Designing a minibinder for 15-hydroxyprostaglandin dehydrogenase

The surface covered on 15-hydroxyprostaglandin dehydrogenase [NAD(+)] consists of a helical stretch, neighbouring strands and several loops. It mixes aromatic and methionine side chains with polar and charged ones. The 84-residue starting binder meets it with helices 1 and 3.

Target sequence: MHVNGKVALVTGGAQGIGRAFVQALLGKGAKVALLDRNSEAGQESKAALDEQFEAQRTLFIQCDVTEQEQLKGAFKKVIEHFGRLDIVVNNAGVNNEKDWESTIQINLTSVIRGTYLGLEYMRKGNGGDGGVIINISSLAGLMPAAFQPVYCATKHGVIGFTRSIALAANMENYGVRLNTICPGFVNTPILQSIDKEENMGQYYSYKDEIKNMMQFYGVMDPSIIAEGLITIIEDDTLNGEVMKITASQGIHFQQYGQTPFTSSKR

Starting binder: SERRVKAAIDRLMEVLQQANAVNKRLARSPSPADQAELDRLLREAQELLDYLRKHAKGKATVYAEFLADYLNDLRQQDAERRAR

Predicted complex (target, then binder):
């Protein structure tokens, strides 16, 4: 898909990796709605982006992705404002082992809801033109981590859901590709959460080991993850794929057993 | 045993960084010497990882899962390149 002239919706778009996604999409000629629960950060991000790009190409919507009616309303507002929807990035996420139920609602349930809402508006046969949905997982979606069991569970669930719905979308000819990005360590507020006991709970004692692994893998600027997003959008052969991005190894794909609907050609 | 586990972690991280550098060179330009060096480094990494999985306890077990994933990625990249 060519990004120019397309309409994108990015959850968690005011900060961190989400902000870098918004920046990259605008740089490729898209119109972008950024959703975030933090109204101040969202308004600041919109103002900064409007100085660099045109104000009519951005839309900020304050949205708590765990609130079903807020999320539904946000999708409707994007359609009403921009007239179409082509790209959905389900990026909102938290690290909070103390409030693990809320972590599930943000990291997994909201991704599922955002995916189904995206499909409702985007799929062919329902008035849509097709498109791309990208769900943001983590390295923690691919391995057990003793210090973040609920976070890992949610990120594994994002991968499992996305791979499954990508098969269904292909079989039903929705014209929508669905893929996952698994970032390594990225310089963001969520990475800084490992320094806080209220976010780590009983696993706070592992923070030094995690920091050693951060040094080993390297810590990326969020713009590196945005390059992966653009790669997925612009390569029409990618569906049901799990892209990994680390500073030391760059962009590469997690291999699963090959299926007729998820194989990538080189 | 604790001291040996720490040394194995440090060596495995060093070996994997070396293997990654060699793997990147091979991606740019074929070299039988570089391929032999990568083969040696991947074998050493596997031996160190097997040692860690058998002997690491407590907080040291955090390293095994991360470093196993890193090794697996290098092996997948090597296998894909060789298949071409």
């Amino acid at each position: 898909m060519h990004v120019n002239g397309k309409v994108a919706l990015v959850t968690g778009g005011a900060q961190g990796i989400g902000r870098a996604f918004v920046q990259a999409l605008l740089g490729k000629g898209a119109k972008v709605a950024l959703l975030d629960r933090n109204s101040e950060a969202g308004q600041e991000s919109k103002a900064a982006l409007d100085e660099q790009f045109e104000a009519q190409r951005t839309l900020f919507i304050q949205c708590d992705v765990t609130e079903q009616e807020q999320l539904k309303g946000a999708f409707k507002k994007v359609i009403e404002h921009f007239g179409r929807l082509d790209i959905v990035v389900n990026n909102a996420g938290v690290n909070n082992e103390k409030d693990w139920e809320s972590t599930i609602q943000i990291n997994l349930t909201s991704v599922i809801r955002g995916t189904y809402l995206g499909l409702e508006y985007m799929r062919k046969g329902n008035g849509g033109d097709g498109g791309v949905i990208i769900n943001i997982s983590s390295l923690a979606g691919l391995m057990p981590a003793a210090f973040q069991p609920v976070y890992c569970a949610t990120k594994h669930g994002v991968i499992g859901f996305t791979r499954s719905i990508a098969l269904a979308a292909n079989m039903e000819n929705y014209g929508v590709r669905l893929n996952t990005i698994c970032p390594g360590f990225v310089n963001t507020p969520i990475l800084q959460s490992i320094d806080k006991e209220e976010n780590m709970g009983q696993y706070y004692s592992y923070k030094d080991e995690i920091k050693n692994m951060m040094q080993f893998y390297g810590v990326m600027d969020p713009s590196i993850i945005a390059e992966g997003l653009i790669t997925i959008i612009e390569d029409d052969t990618l569906n049901g794929e799990v892209m990994k991005i680390t500073a030391s190894q760059g962009i590469h794909f997690q291999q699963y057993g090959q299926t007729p609907f998820t194989s990538s050609k080189r | 045993s604790e001291r040996r586990v720490k040394a194995a972690i440090d060596r495995l991280m060093e070996v994997l960084q070396q293997a990654n550098a060699v793997n990147k060179r091979l991606a740019r330009s074929p070299s039988p010497a570089d391929q032999a060096e990568l083969d040696r480094l991947l074998r050493e990494a596997q031996e160190l990882l097997d040692y860690l999985r058998k002997h690491a306890k407590g907080k040291a077990t955090v390293y095994a899962e991360f470093l196993a994933d890193y090794l697996n990625d290098l092996r997948q990249q090597d296998a894909e390149r060789r298949a071409r």

Every structure and binding outcome here comes from computation, not measurement. Each mutant is made from, and compared with, the best design so far, called the incumbent. Mutations always refer to the binder.

1. True or false: V62L/Y63V/L67Y is predicted to bind less tightly than the starting design. True, by a wide margin. All three positions lie in helix 3. L62 gives up target Y206 and E209, the small V63 loses the hydrogen bond to target N212, and neither V63 nor Y67 reaches target M213. Thinner coverage of the target's helical stretch probably explains the drop, and the starting design remains the incumbent.

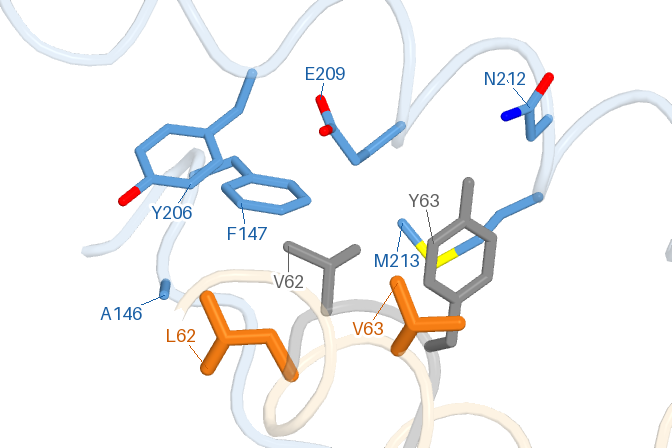
V62L and Y63V with target A146, F147, Y206, E209, N212 and M213; old side chains are gray, new ones orange and target residues blue. Dashes in these pictures mark polar contacts in a single prediction; the description keeps to bonds found in a majority of the models.

2. Does F66L/E80Y raise, lower or preserve predicted binding? It lowers it. In helix 3, F66 nestles among target M143, F147, F185, M213 and Y217. Leucine keeps the backbone hydrogen bond to Y217 but otherwise touches only M213, suggesting that it underfills this hydrophobic pocket. Y80 settles against target Q255, while binder D69 loses its salt bridge to target K244. Neither mutation is kept.

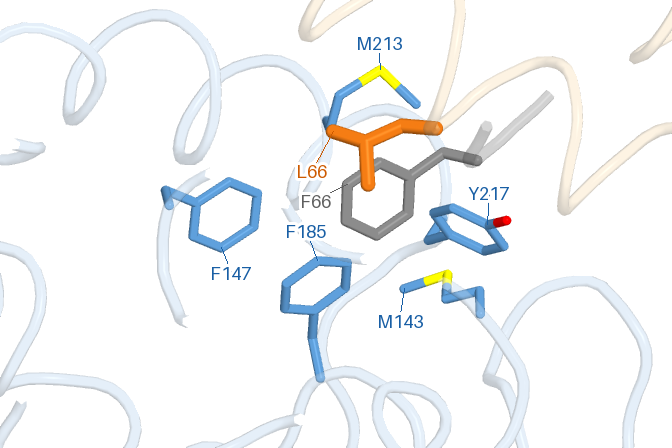
F66L with target M143, F147, F185, M213 and Y217.

3. Is V62M/N72Q an improvement in modelled binding? Yes, it is. M62 retains valine's contacts with target F147, Y206 and E209 and also reaches I210, as a longer, flexible, nonpolar side chain can. Q72, further along helix 3, only grazes target Q254. Methionine is the likelier contributor, though it is not tested alone. This mutant becomes the incumbent.

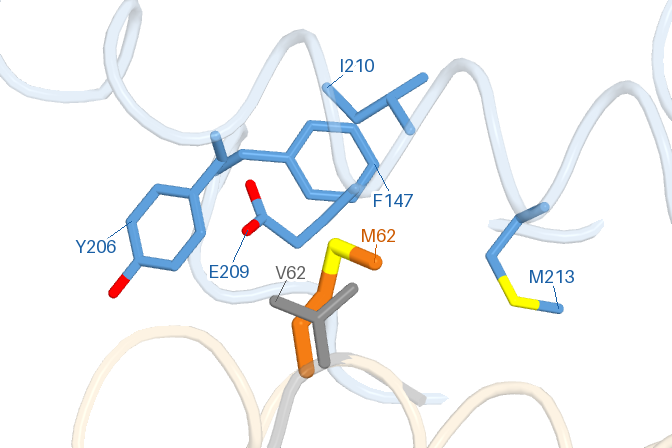
V62M with target F147, Y206, E209, I210 and M213.

4. Does M13V/M62Q/F66R help or harm predicted binding? It harms it badly. No reliable bound arrangement emerges, so the new contacts are unknown. In the incumbent, M13 in helix 1 lies against target M213 and F216, while M62 and F66 cover largely hydrophobic surface. Polar glutamine and charged arginine are plausibly poor matches there. The incumbent stays.

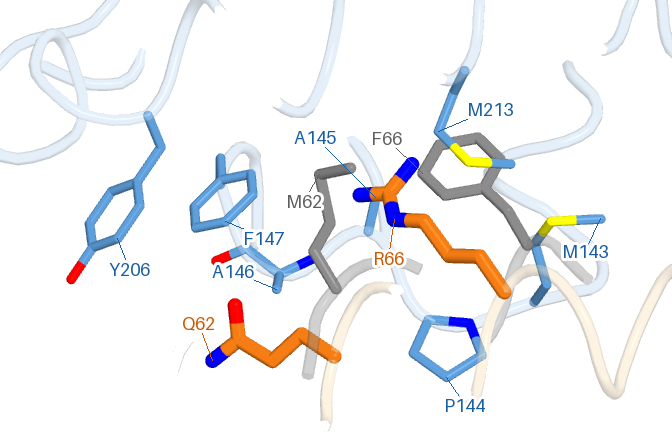
F66R and M62Q with target M143, P144, A145, A146, F147, Y206 and M213.

5. True or false: Y63F/D69Q weakens computed binding. True, and greatly. Lacking a hydroxyl, F63 cannot hydrogen-bond to target N212, and it also leaves E209. Neutral Q69 still touches target M143 but forms no salt bridge with K244. Either lost polar link could be costly, and both mutations are discarded.

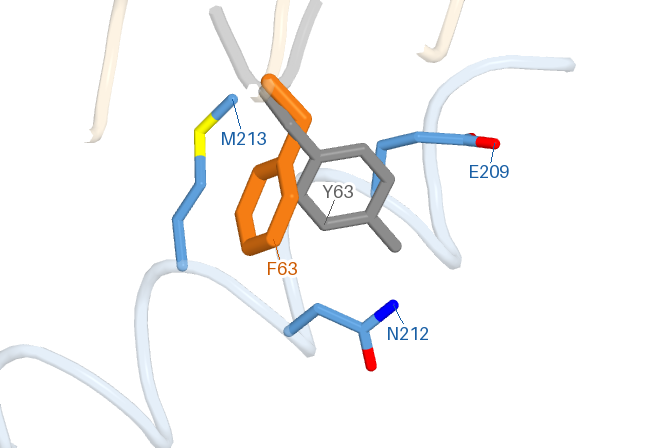
Y63F with target E209, N212 and M213.

6. Is N20R/L67H expected to raise, lower or preserve binding? It lowers it sharply. In helix 1, N20 and K24 hydrogen-bond to the backbone of target S248. R20 merely rests against that serine, and the K24 bond disappears too. H67 gains a hydrogen bond to target Y217 but leaves M213, while binder L16 loses target F216. The new polar contact apparently cannot offset these losses, so the incumbent holds.

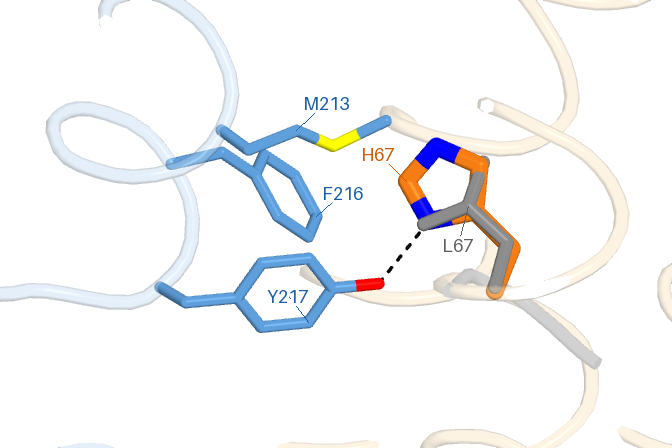
L67H with target M213, F216 and Y217.

7. Does M13Y/Y70I/Q77Y improve predicted binding? No, it is a large regression. The mutant cannot be placed on the target with confidence. The incumbent's Y70, in helix 3, spans target F216, Y217, S248 and Q249 and hydrogen-bonds to S248. Isoleucine has neither the ring nor the hydroxyl for this job, although the added bulk at 13 or 77 may also matter. Nothing carries forward.

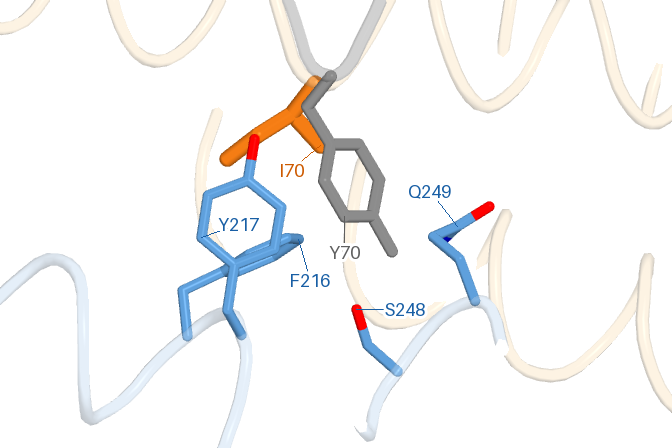
Y70I with target F216, Y217, S248 and Q249.

8. Does M13L/K59H help or harm modelled binding? It harms it. In helix 3, H59 keeps lysine's contacts and adds hydrogen bonds to target S205 and E209. However, L13 no longer reaches target M213, and binder Y70 and E80 lose their hydrogen bonds to target S248 and Q255. These losses seem to outweigh the local gain, and the pair is dropped.

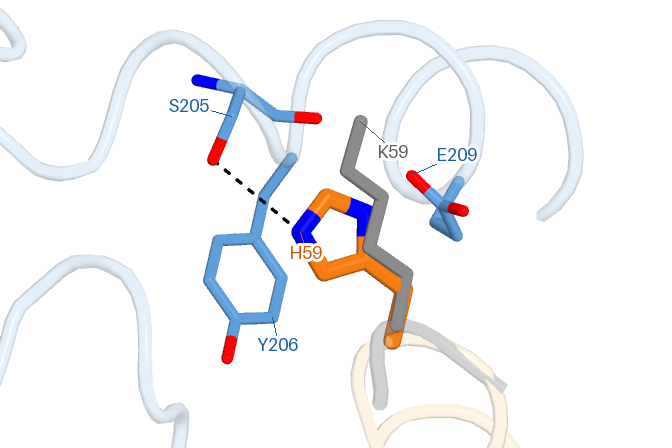
K59H with target S205, Y206 and E209.

9. True or false: M13W/Y70V/Q76H is expected to bind less tightly than the incumbent. True, far less. Again there is no dependable model of the complex. The mutations put a bulky ring beside target F216, shorten residue 70, and replace a glutamine that hydrogen-bonds to the backbone of target Q255. Their effects cannot be separated, and none is retained.

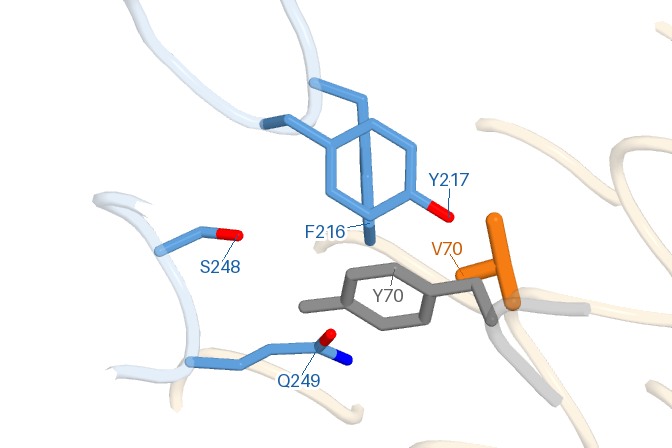
Y70V with target F216, Y217, S248 and Q249.

10. Does Q17E/Y70V raise, lower or preserve computed binding? It lowers it greatly. E17 in helix 1 still lies against target F216, though it now brings a charge to that ring. V70 touches F216 and Y217 but loses target S248 and Q249, hydrogen bond included. Together with mutants 7 and 9, this suggests that position 70 needs tyrosine's reach. The incumbent is unchanged.

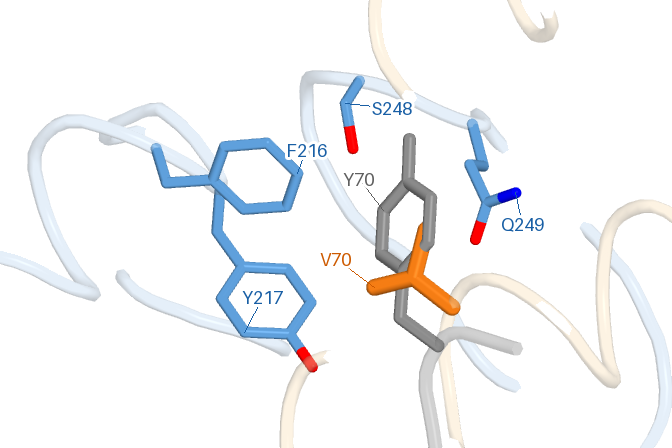
Y70V, from the Q17E/Y70V mutant, with target F216, Y217, S248 and Q249.

11. Is Q17V/M62N an improvement in predicted binding? No, it is a steep regression. V17 maintains contact with target F216. N62 hydrogen-bonds to the backbone of target A146 but abandons F147, Y206, E209 and I210, and binder L67 loses target M213. A short polar side chain seems a poor substitute for methionine here. Both mutations are rejected.

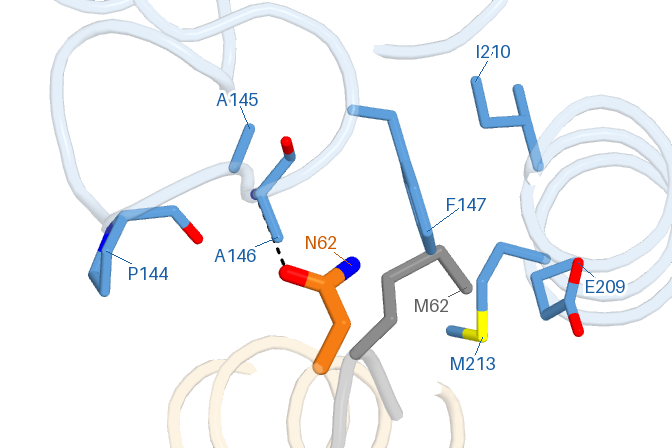
M62N with target P144, A145, A146, F147, E209, I210 and M213.

12. Is M13K/E65K/Q76N predicted to help or harm binding? To harm it severely. K13 keeps target F216 but loses M213, plausibly because a charge suits this nonpolar spot poorly. K65 still touches target P144, and the shorter N76 loses the hydrogen bond to Q255. Binder K59 trades its hydrogen bond to target S205 for a salt bridge with E209. The incumbent stands.

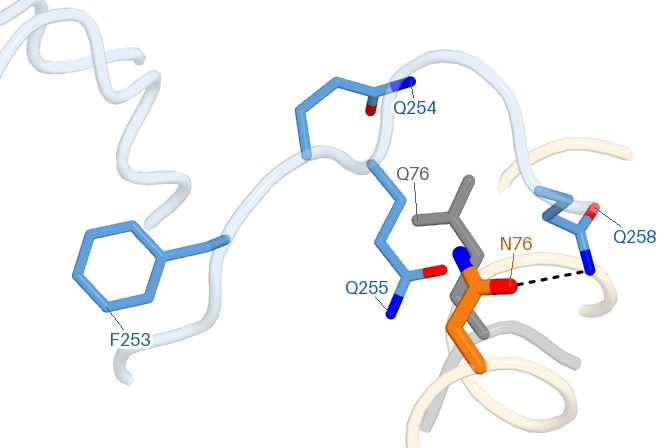
Q76N with target F253, Q254, Q255 and Q258.

13. True or false: Y63F/D73E weakens modelled binding. True, to a large degree. E73 in helix 3 preserves the salt bridge to target K244 and the hydrogen bond to H252. F63 loses target E209 and N212, retaining only M213. The Y63F mutation shared with mutant 5 points to the tyrosine hydroxyl as important, though it is never removed alone. This pair is also set aside.

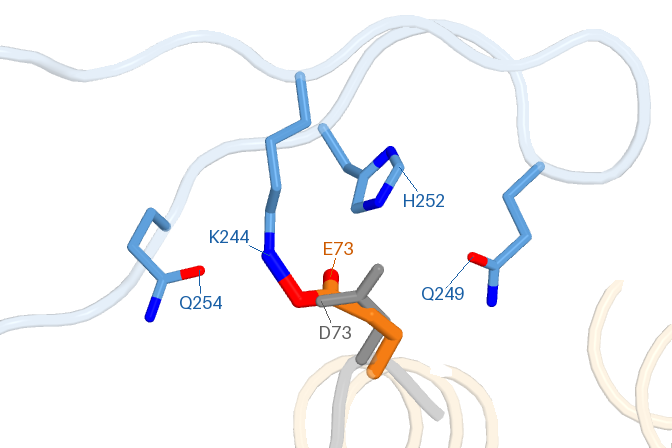
D73E with target K244, Q249, H252 and Q254.

14. Does L67R/Q72Y/D73Y raise, lower or preserve predicted binding? It lowers it. The binder sits differently on the target. R67 forms a salt bridge with target E209, Y72 meets M143 and P144, and Y73 lies among L139, M143, F216 and Y217. The new aromatic contacts apparently do not repay the loss of the original arrangement, including D73's links to target K244 and H252. The incumbent remains.

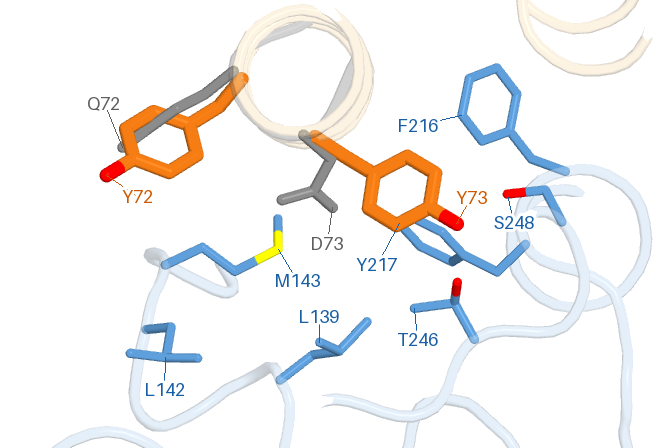
D73Y and Q72Y with target L139, L142, M143, F216, Y217, T246 and S248, with the old binder overlaid on the new pose.

15. Does S29G/A64I/Q77F improve computed binding? Yes, it does. Where Q77 only brushed target Q249 and H252, F77 rests against both, offering a broad, flat face. G29 in a loop and I64 in helix 3 make no lasting target contact, so any contribution from them is unexplained by contacts. Binder M13 and M62 lose target M213 and I210, respectively, suggesting that those contacts are dispensable. All three mutations enter the incumbent.

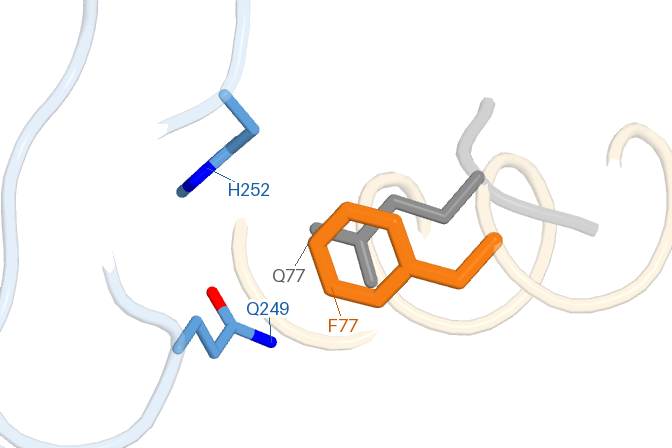
Q77F with target Q249 and H252.

16. Does E65P/Q76L help or harm predicted binding? It helps. Proline often disrupts helices, yet P65 touches target M143 as well as P144, perhaps suiting this nonpolar loop better than glutamate. L76 stays against target Q255 while giving up glutamine's hydrogen bond, by now made to the F253 backbone. Binder Q17 gains a hydrogen bond to the backbone of target F216. Neither mutation can claim sole credit, and both are kept.

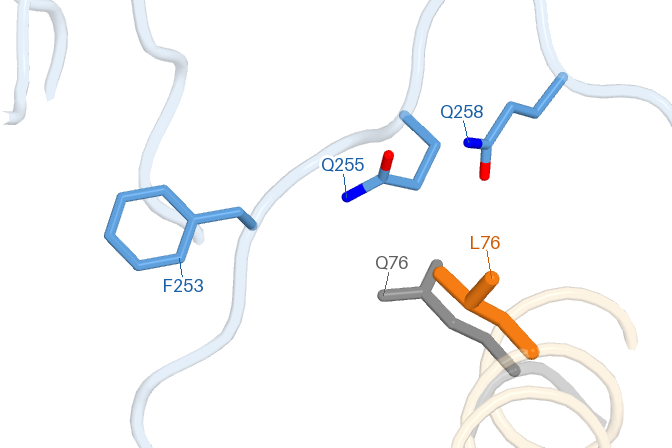
Q76L with target F253, Q255 and Q258.

The best design overall carries S29G/V62M/A64I/E65P/N72Q/Q76L/Q77F. It has a confidently modelled interface and is predicted to bind far better than the start.

Final binder: SERRVKAAIDRLMEVLQQANAVNKRLARGPSPADQAELDRLLREAQELLDYLRKHAKGKATMYIPFLADYLQDLRLFDAERRAR

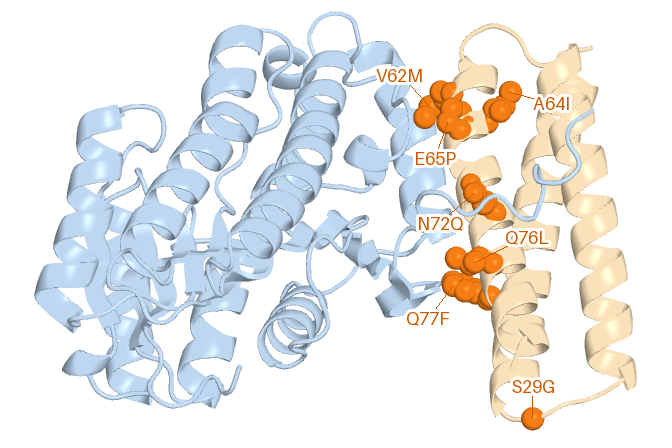
The whole final complex, with the target pale blue, the binder pale orange and side chains that differ from the start as orange spheres.

Because mutations came in groups, preferences at single positions are inferences. The predictions favor a hydrophobic centre on the binder: phenylalanine at 66 among target M143, F147, M213 and Y217, methionine at 62 against F147, and M13, L16 and L67 around F216. They favor tyrosines at 63 and 70, which combine ring contacts with hydrogen bonds to target N212 and S248.

Around that centre, the favored design keeps binder D69 and D73 paired with target K244, N20 and K24 bonded to the S248 backbone, and K59 bonded to the S205 backbone. Nonpolar residues at 65, 76 and 77 appear to suit the edges. The predictions argue against shrinking the aromatic residues, putting polar or charged groups into the hydrophobic centre, or removing the tyrosine hydroxyls and the acids facing K244.